# Mutations at the interface of a minibinder and a plant SNARE

The target is novel plant SNARE 13 isoform X3 from Mesangiospermae, and the sequence used may represent one domain of the protein. Its site is mostly helical, with hydrophobic and charged side chains and a stretch of loop. The binder is a 63-residue minibinder with three helices. All structures and binding outcomes here are computational predictions, and none is measured experimentally.

Target sequence: MATSLQMSPQVEQILGEIRDNFRFLANGFQRLDKIKDSNRQSKQLEELKDKMVECKRLIKEFDREIKDEEGKNPPEVNKQLNDEKQSMVSVTVPRWKGKKVRRTNKSLTSFYK

Starting binder: MEELFYTAIDGLLRSGRSSPRDMRRAFRKVRRVTREFESGEIPPERYARSLLRIALEAMDTFV

In silico complex, binder last:
Amino acid sequence: MATSLQMSPQVEQILGEIRDNFRFLANGFQRLDKIKDSNRQSKQLEELKDKMVECKRLIKEFDREIKDEEGKNPPEVNKQLNDEKQSMVSVTVPRWKGKKVRRTNKSLTSFYK
Amino acid sequence: MEELFYTAIDGLLRSGRSSPRDMRRAFRKVRRVTREFESGEIPPERYARSLLRIALEAMDTFV
């Protein structure tokens, strides 16, 4: 139960940092769309690039930590991962472009199936 | 996690700083992994890991 539903505190901390980075990126790209001044646009881009470098480092660290934990606590530890599907499902809904995807649901499905 | 991932990737793609080819490839991978997760073929941890690797690849193409 615990280990497959719970990741270690270290892994959860890394995920939290990744989550914060994604939020920063989402907000930053939204601001970027509104910036018309070339200098301000370049500044925003540099901040986004710096955040992406940090995010990439965190993702690699996450992958390494997951492998290390699987090695320490072999396969049986992960049996309860299925219970976490609930929380994951709750975040898949936004779809990729808000809801305009609805009218193109079929085309997006055929587009990227 | 997935909602923030989608929002960030959507922002990345809307910026016009990633090629349309890389965008379609990323969407295809996300769709495939999401389908596997929703069908129960992969656990949530592996789903999260896959989404993060897709994000990593998308960020590598950002100009």
């Amino acid at each position: 139960m615990a280990t497959s539903l719970q990741m270690s505190p270290q892994v959860e901390q890394i995920l939290g940092e990744i989550r914060d980075n994604f939020r920063f990126l989402a907000n930053g790209f939204q601001r970027l769309d509104k910036i018309k001044d070339s200098n301000r646009q370049s500044k925003q881009l540099e901040e986004l690039k710096d955040k992406m470098v940090e995010c990439k480092r965190l993702i690699k660290e996450f992958d390494r930590e997951i492998k290390d934990e699987e090695g320490k606590n072999p396969p049986e530890v992960n049996k309860q991962l299925n219970d976490e599907k609930q929380s994951m499902v709750s975040v898949t809904v936004p779809r990729w472009k808000g809801k305009k995807v609805r009218r193109t649901n079929k085309s997006l499905t055929s587009f990227y199936k | 996690m997935e909602e923030l991932f989608y929002t960030a990737i959507d922002g990345l793609l809307r910026s016009g700083r990633s090629s349309p080819r890389d965008m379609r490839r990323a969407f295809r991978k996300v769709r495939r992994v999401t389908r596997e997760f929703e069908s129960g073929e992969i656990p949530p941890e592996r789903y999260a890991r896959s989404l993060l690797r897709i994000a990593l690849e998308a960020m590598d193409t950002f100009v």

Each mutant adds a pair of mutations to the running best and replaces it only if predicted to bind better.

## Helix contacts and the interface rim

The mutant combining threonine 7 to tyrosine with proline 44 to tryptophan is compared with the starting design, and its predicted binding is worse. Originally, binder Thr7 in helix 1 rests on target Ala26, while binder Pro44 in helix 3 grazes target Lys85. Both replacements add bulk, but the mutant cannot be placed reliably on the target, so crowding is only a possible cause.

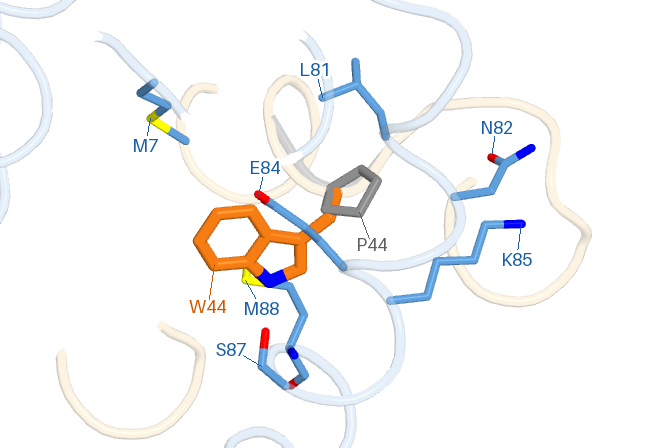
Proline 44 to tryptophan is overlaid on the earlier pose near target Asn82 and Lys85, with the old side chain gray, the new one orange and target residues blue. Here and below, any dashes link polar atoms that lie close in one sampled model; the discussion ignores those that don't recur across predictions.

Proline 44 to leucine with methionine 59 to lysine is predicted to impair binding greatly. Binder Pro44 is peripheral, whereas Met59 in helix 3 lies against target Met52, Cys55 and Lys56. No dependable pose emerges, but a lysine would plausibly be unwelcome beside nonpolar side chains and another positive charge.

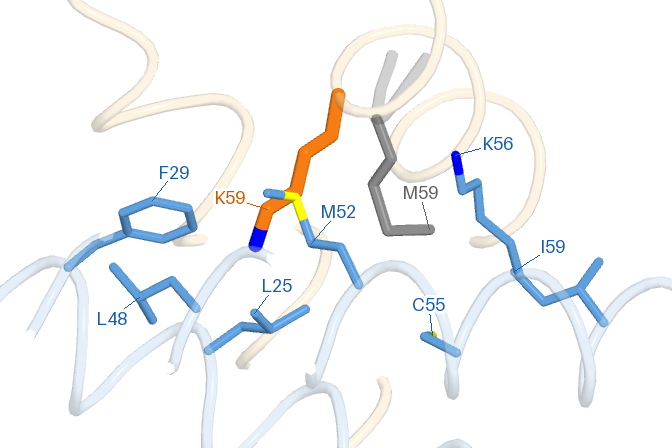
Methionine 59 to lysine is overlaid on the earlier pose beside target Met52, Cys55 and Lys56.

The computed binding call for leucine 4 to tyrosine with arginine 31 to isoleucine is a large loss. Beforehand, binder Leu4 in helix 1 meets target Arg23, and binder Arg31 in helix 2 meets target Tyr112. The new arrangement is uncertain, and either mutation could be responsible.

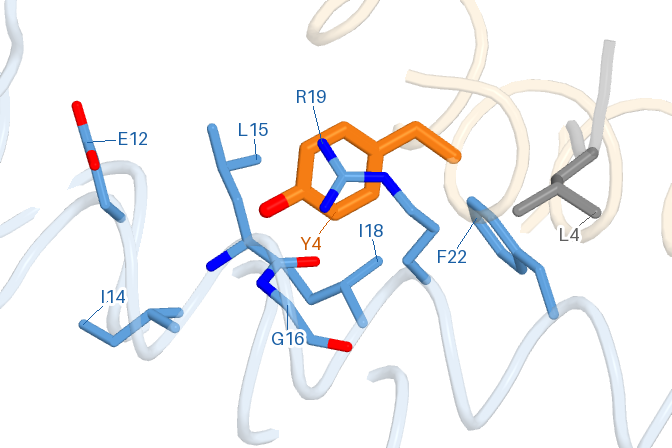
Leucine 4 to tyrosine is overlaid on the earlier pose near target Leu15, Arg19 and Phe22.

Against the running best, phenylalanine 27 to tyrosine with aspartate 60 to valine is predicted to bind worse. Binder Phe27 in helix 2 contacts target Trp96 and Tyr112, and binder Asp60 in helix 3 forms a salt bridge with target Lys56. Valine cannot keep that charge pair and tyrosine adds a hydroxyl to accommodate, although the pose is too uncertain to confirm either cost.

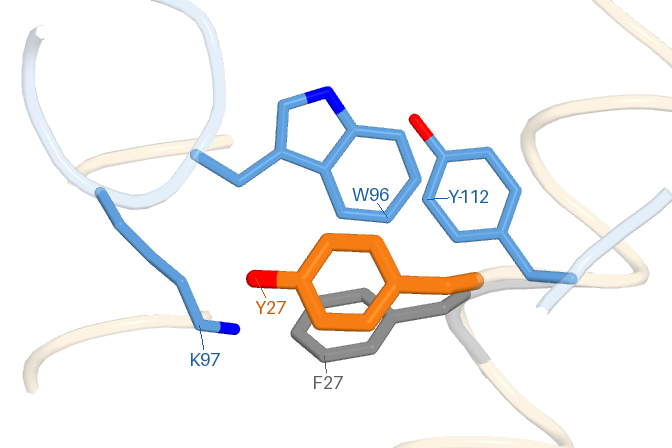
Phenylalanine 27 to tyrosine is overlaid on the earlier pose beside target Trp96, Lys97 and Tyr112.

Glycine 40 to proline with alanine 48 to valine is expected to impair binding. Neither binder Gly40, in a loop, nor Ala48, in helix 3, touches the target consistently, and the mutant has no reliable placement. Contacts do not explain the loss, though proline may strain the loop.

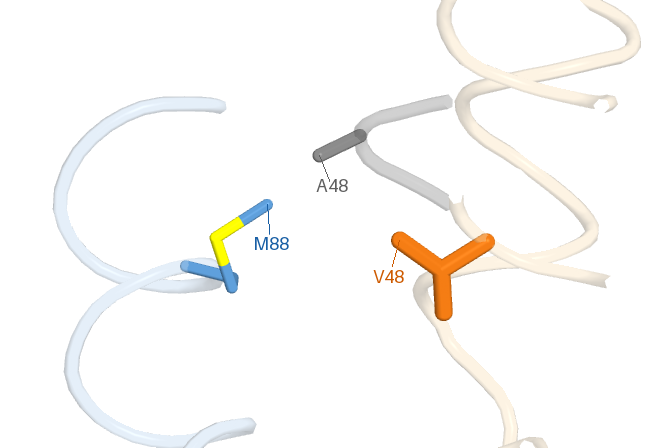
Alanine 48 to valine is overlaid on the earlier pose near target Met88.

## The surface around target Phe22 and Phe29

The modelled call for glycine 11 to glutamine with methionine 59 to tyrosine is a large loss of binding. Binder Gly11 in helix 1 only brushes target Phe29, and may leave little room for a side chain. A rigid ring may also fit target Met52, Cys55 and Lys56 less well than flexible methionine. Without a trustworthy pose, both remain inferences.

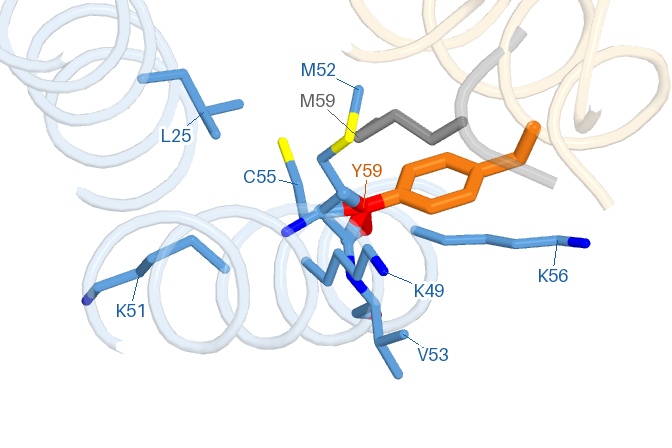
Methionine 59 to tyrosine is shown with target Met52, Cys55 and Lys56.

The mutant carrying alanine 8 to methionine and alanine 48 to histidine is set against the running best, and its predicted binding is far better. Binder Ala8 in helix 1 scarcely reaches target Phe22, Leu25, Ala26 and Phe29, whereas Met8 settles against Phe22 and Leu25. Binder His48, like the alanine, makes no lasting contact. As the pose shifts, binder Arg14 loses its salt bridge to target Asp33, and binder Arg49 escapes the like charge of target Lys67. Fuller hydrophobic packing is a plausible explanation, but the mutations are not tested separately. Both are carried forward.

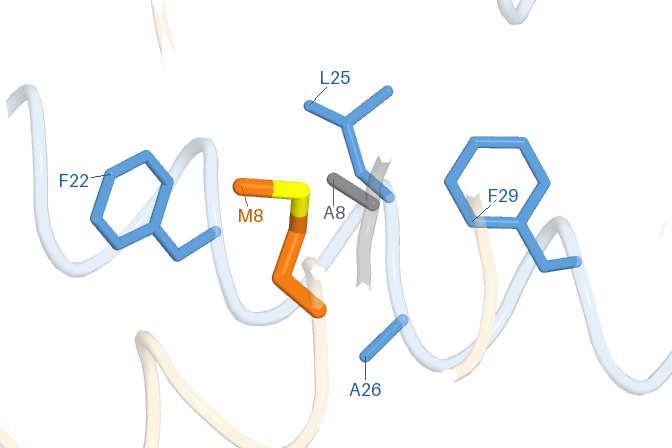
Alanine 8 to methionine is shown with target Phe22, Leu25, Ala26 and Phe29.

Glutamate 36 to alanine with leucine 52 to alanine is predicted to weaken binding sharply. Binder position 36 in helix 2 has no stable contact before or after. Binder Leu52 in helix 3 covers target Ile18, Phe22 and Phe62, while Ala52 meets Ile59 and Phe62. The binder moves, restoring its Arg14 bridge to target Asp33 and bringing its His48 onto target Leu15 and Phe62. These gains apparently cannot replace the leucine's packing.

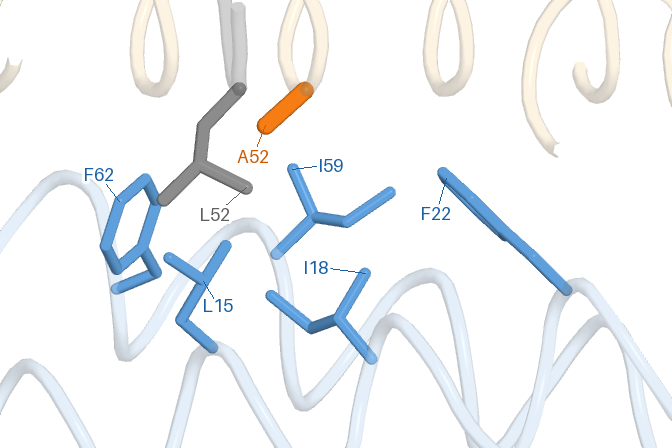
Leucine 52 to alanine is shown with target Ile18, Phe22, Ile59 and Phe62.

## The surface around target Lys49 and Met52

The predicted call for arginine 17 to proline with phenylalanine 27 to serine is a large loss of binding. Binder Arg17, in a loop, lies on target Leu45 near the like-charged Lys49, and binder Phe27 has no persistent contact in this running best. The mutant's pose is unresolved. Disturbance of the binder's own fold is possible, but the contacts do not establish a cause.

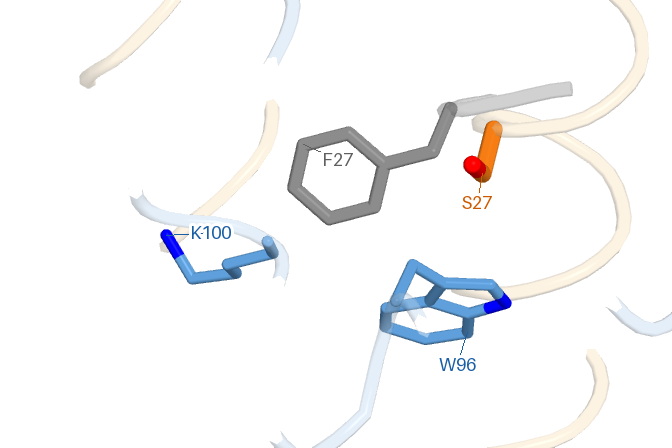
Phenylalanine 27 to serine is overlaid on the earlier pose near target Trp96 and Lys100.

Compared with the running best, glutamate 36 to threonine with valine 63 to tyrosine has far worse computed binding. Binder position 36 still has no regular partner. The binder's terminal Val63 makes a backbone hydrogen bond to target Lys49, which Tyr63 merely skims. The altered pose also puts binder Glu45 near target Glu70 and binder Arg49 near target Lys67, so repulsion may compound the lost bond.

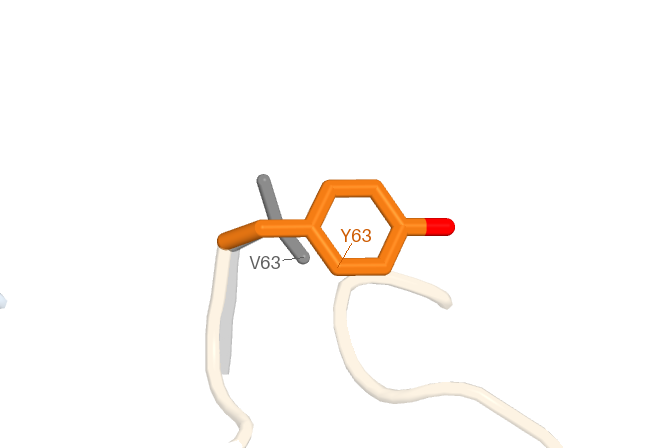
Valine 63 to tyrosine is shown with the old binder overlaid on the new pose and no target residue near enough to draw.

Methionine 8 to tryptophan with methionine 59 to tryptophan is expected to impair binding severely. Binder Met8 fits against target Phe22 and Leu25, and binder Met59 against target Met52, Cys55 and Lys56. Indole rings may be too large for these patches, though no credible pose is available to show it.

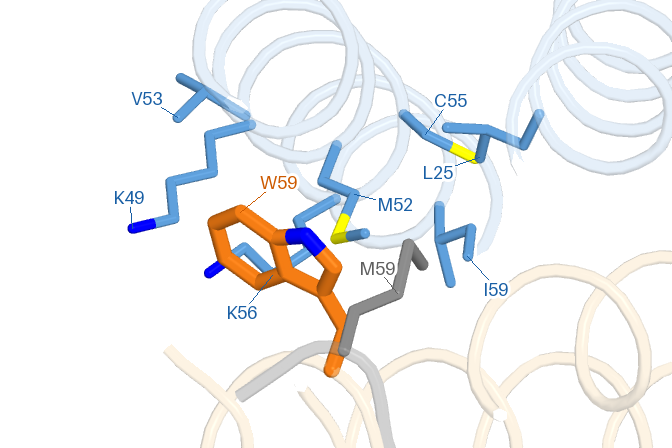
Methionine 59 to tryptophan is overlaid on the earlier pose beside target Met52, Cys55 and Lys56.

## Charged flanks and the hydrophobic centre

The computed binding call for leucine 4 to glutamate with arginine 49 to lysine is essentially no change, and neither mutation is kept. In a shifted pose, binder Glu4 retains the leucine's contacts with target Arg19, Phe22 and Arg23 and adds a salt bridge to Arg23. Binder Arg49 in helix 3 lies on target Phe62 and Ile66 and pairs with Asp63 and Glu70, whereas Lys49 keeps only the Asp63 bridge. A gain and a loss may cancel.

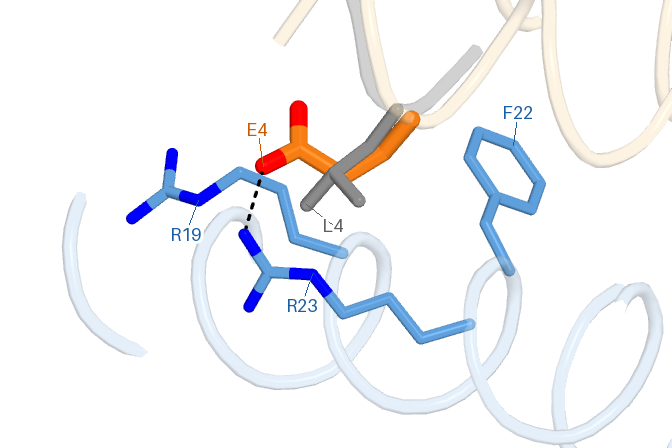
Leucine 4 to glutamate is shown in the new pose with target Arg19, Phe22 and Arg23.

The mutant with arginine 28 to leucine and arginine 49 to leucine is judged far worse than the running best in predicted binding. Binder Arg28 in helix 2 has no consistent target partner, but leucine at binder position 49 cannot pair with target Asp63 or Glu70. Lost charge complementarity is a reasonable inference, although the pose is indeterminate.

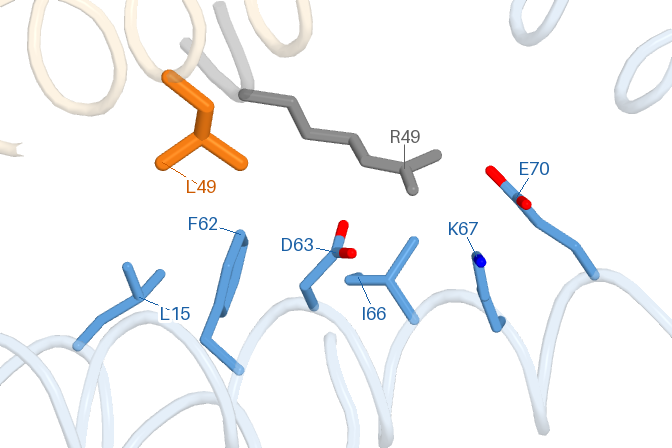
Arginine 49 to leucine is overlaid on the earlier pose near target Phe62, Asp63, Ile66 and Glu70.

Leucine 12 to valine with arginine 32 to lysine is predicted to impair binding. Binder Val12 in helix 1 keeps the leucine's contact with target Phe29 and adds Met52, while binder position 32 stays unengaged. With the pose displaced, binder Thr7, Met8 and Arg14 gain target Gln30, Ala26 and Asp33, respectively. Binder Leu4 leaves target Arg19, and binder Arg17 leaves target Leu45 and Lys49. This mixed exchange offers no clear explanation.

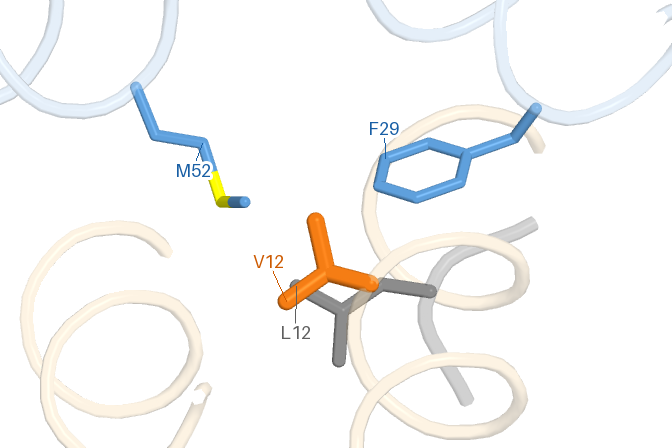
Leucine 12 to valine is shown in the new pose with target Phe29 and Met52.

The modelled call for glutamate 38 to glutamine with phenylalanine 62 to tryptophan is a large loss of binding. Binder Gln38 in helix 2 gains a glancing contact with target Val91. Near the binder's C-terminus, Trp62 meets target Phe29, Leu45, Lys49 and Met52, just as the phenylalanine does. A shift brings binder Tyr6 onto target Pro94 and separates binder Arg17 from target Lys49. These contacts do not account for the loss.

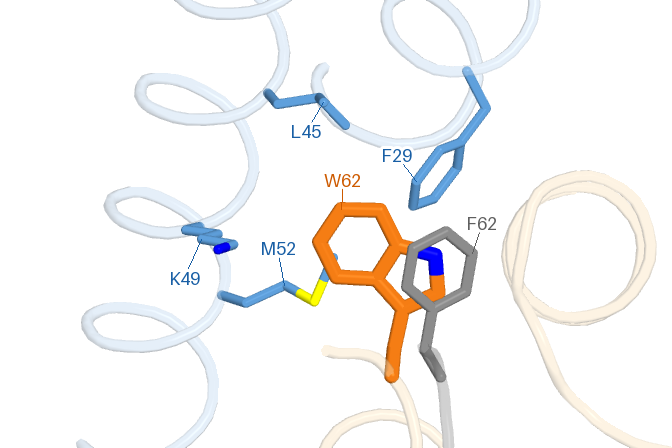
Binder phenylalanine 62 to tryptophan is shown in the new pose with target Phe29, Leu45, Lys49 and Met52.

Against the running best, leucine 4 to glutamate with proline 44 to arginine is predicted to bind better. The pose adjusts, and binder Glu4 keeps the leucine's packing while forming salt bridges with target Arg19 and Arg23. Binder Arg44 lightly touches target Gln86, Val89 and Val91, where the proline has no steady partner. Pairing glutamate with this basic patch while retaining binder Arg49 may explain the gain, but Arg44 could also contribute. Both mutations are carried forward.

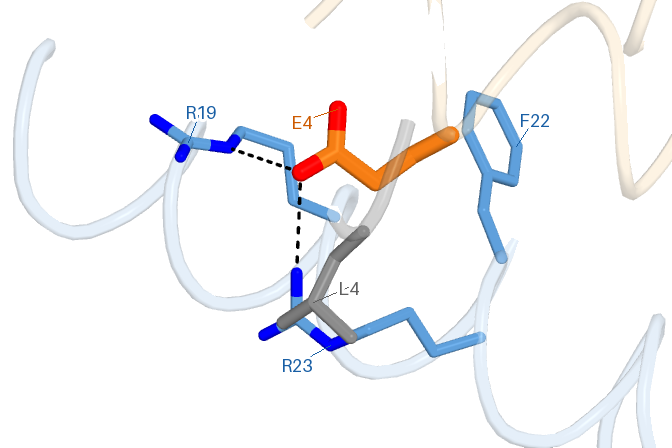
Leucine 4 to glutamate is shown with target Arg19, Phe22 and Arg23.

Methionine 8 to leucine with leucine 52 to glycine is expected to impair binding greatly. Binder Leu8 preserves the contacts with target Phe22 and Leu25, but binder Gly52 gives up target Ile18, Phe22 and Phe62 and hardly reaches Ile59. The repositioned binder sets its Ser15 on target Phe29 and its His48 on target Phe62. As with alanine, lost packing at position 52 seems the likelier cause, and glycine may also destabilize the helix.

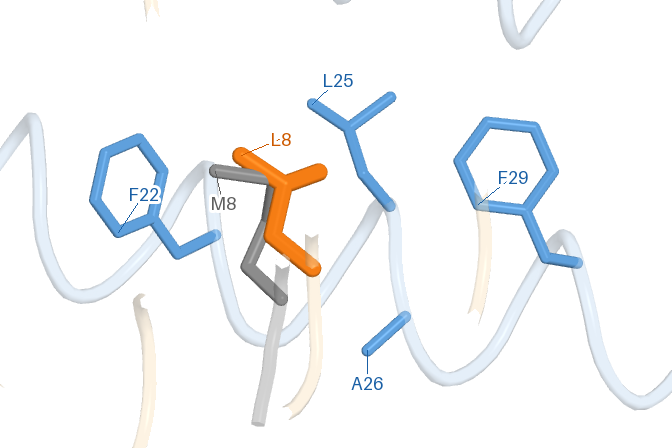
Methionine 8 to leucine is shown with target Phe22, Leu25, Ala26 and Phe29.

## The whole interface

The overall best design carries leucine 4 to glutamate, alanine 8 to methionine, proline 44 to arginine and alanine 48 to histidine. Its predicted binding is far better than that of the start, and its interface is modelled with confidence.

Final binder: MEEEFYTMIDGLLRSGRSSPRDMRRAFRKVRRVTREFESGEIPRERYHRSLLRIALEAMDTFV

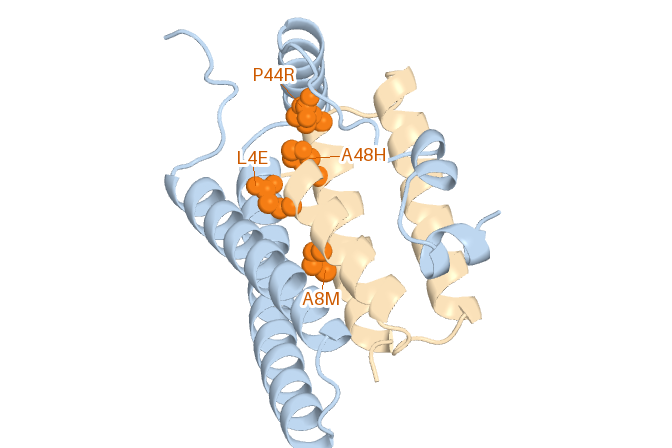
The final complex shows the target in pale blue and the binder in pale orange, with side chains that differ from the start as orange spheres.

The predictions favor hydrophobic coverage by binder helices 1 and 3, with complementary charges alongside, although paired mutations leave each position's share uncertain. Binder Met8 and Leu52 supply medium-sized nonpolar side chains around target Phe22, while binder Met59 and Phe62 cover the region around target Met52. Binder Tyr6, Ile9, Phe27 and Val30 add packing against target Trp96, though most of these are untested.

The favored polar arrangement has an acidic binder residue 4 facing target Arg19 and Arg23, and binder Arg49 and Arg53 facing target Glu70 and Asp63. It also retains the bridge from binder Asp60 to target Lys56 and the backbone bond from binder Val63 to target Lys49. On the binder, the predictions disfavor mutants that shrink Leu52, put lysine or an aromatic ring at position 59, replace Arg49 with leucine, or introduce bulkier aromatic side chains at positions 4, 8, 62 or 63.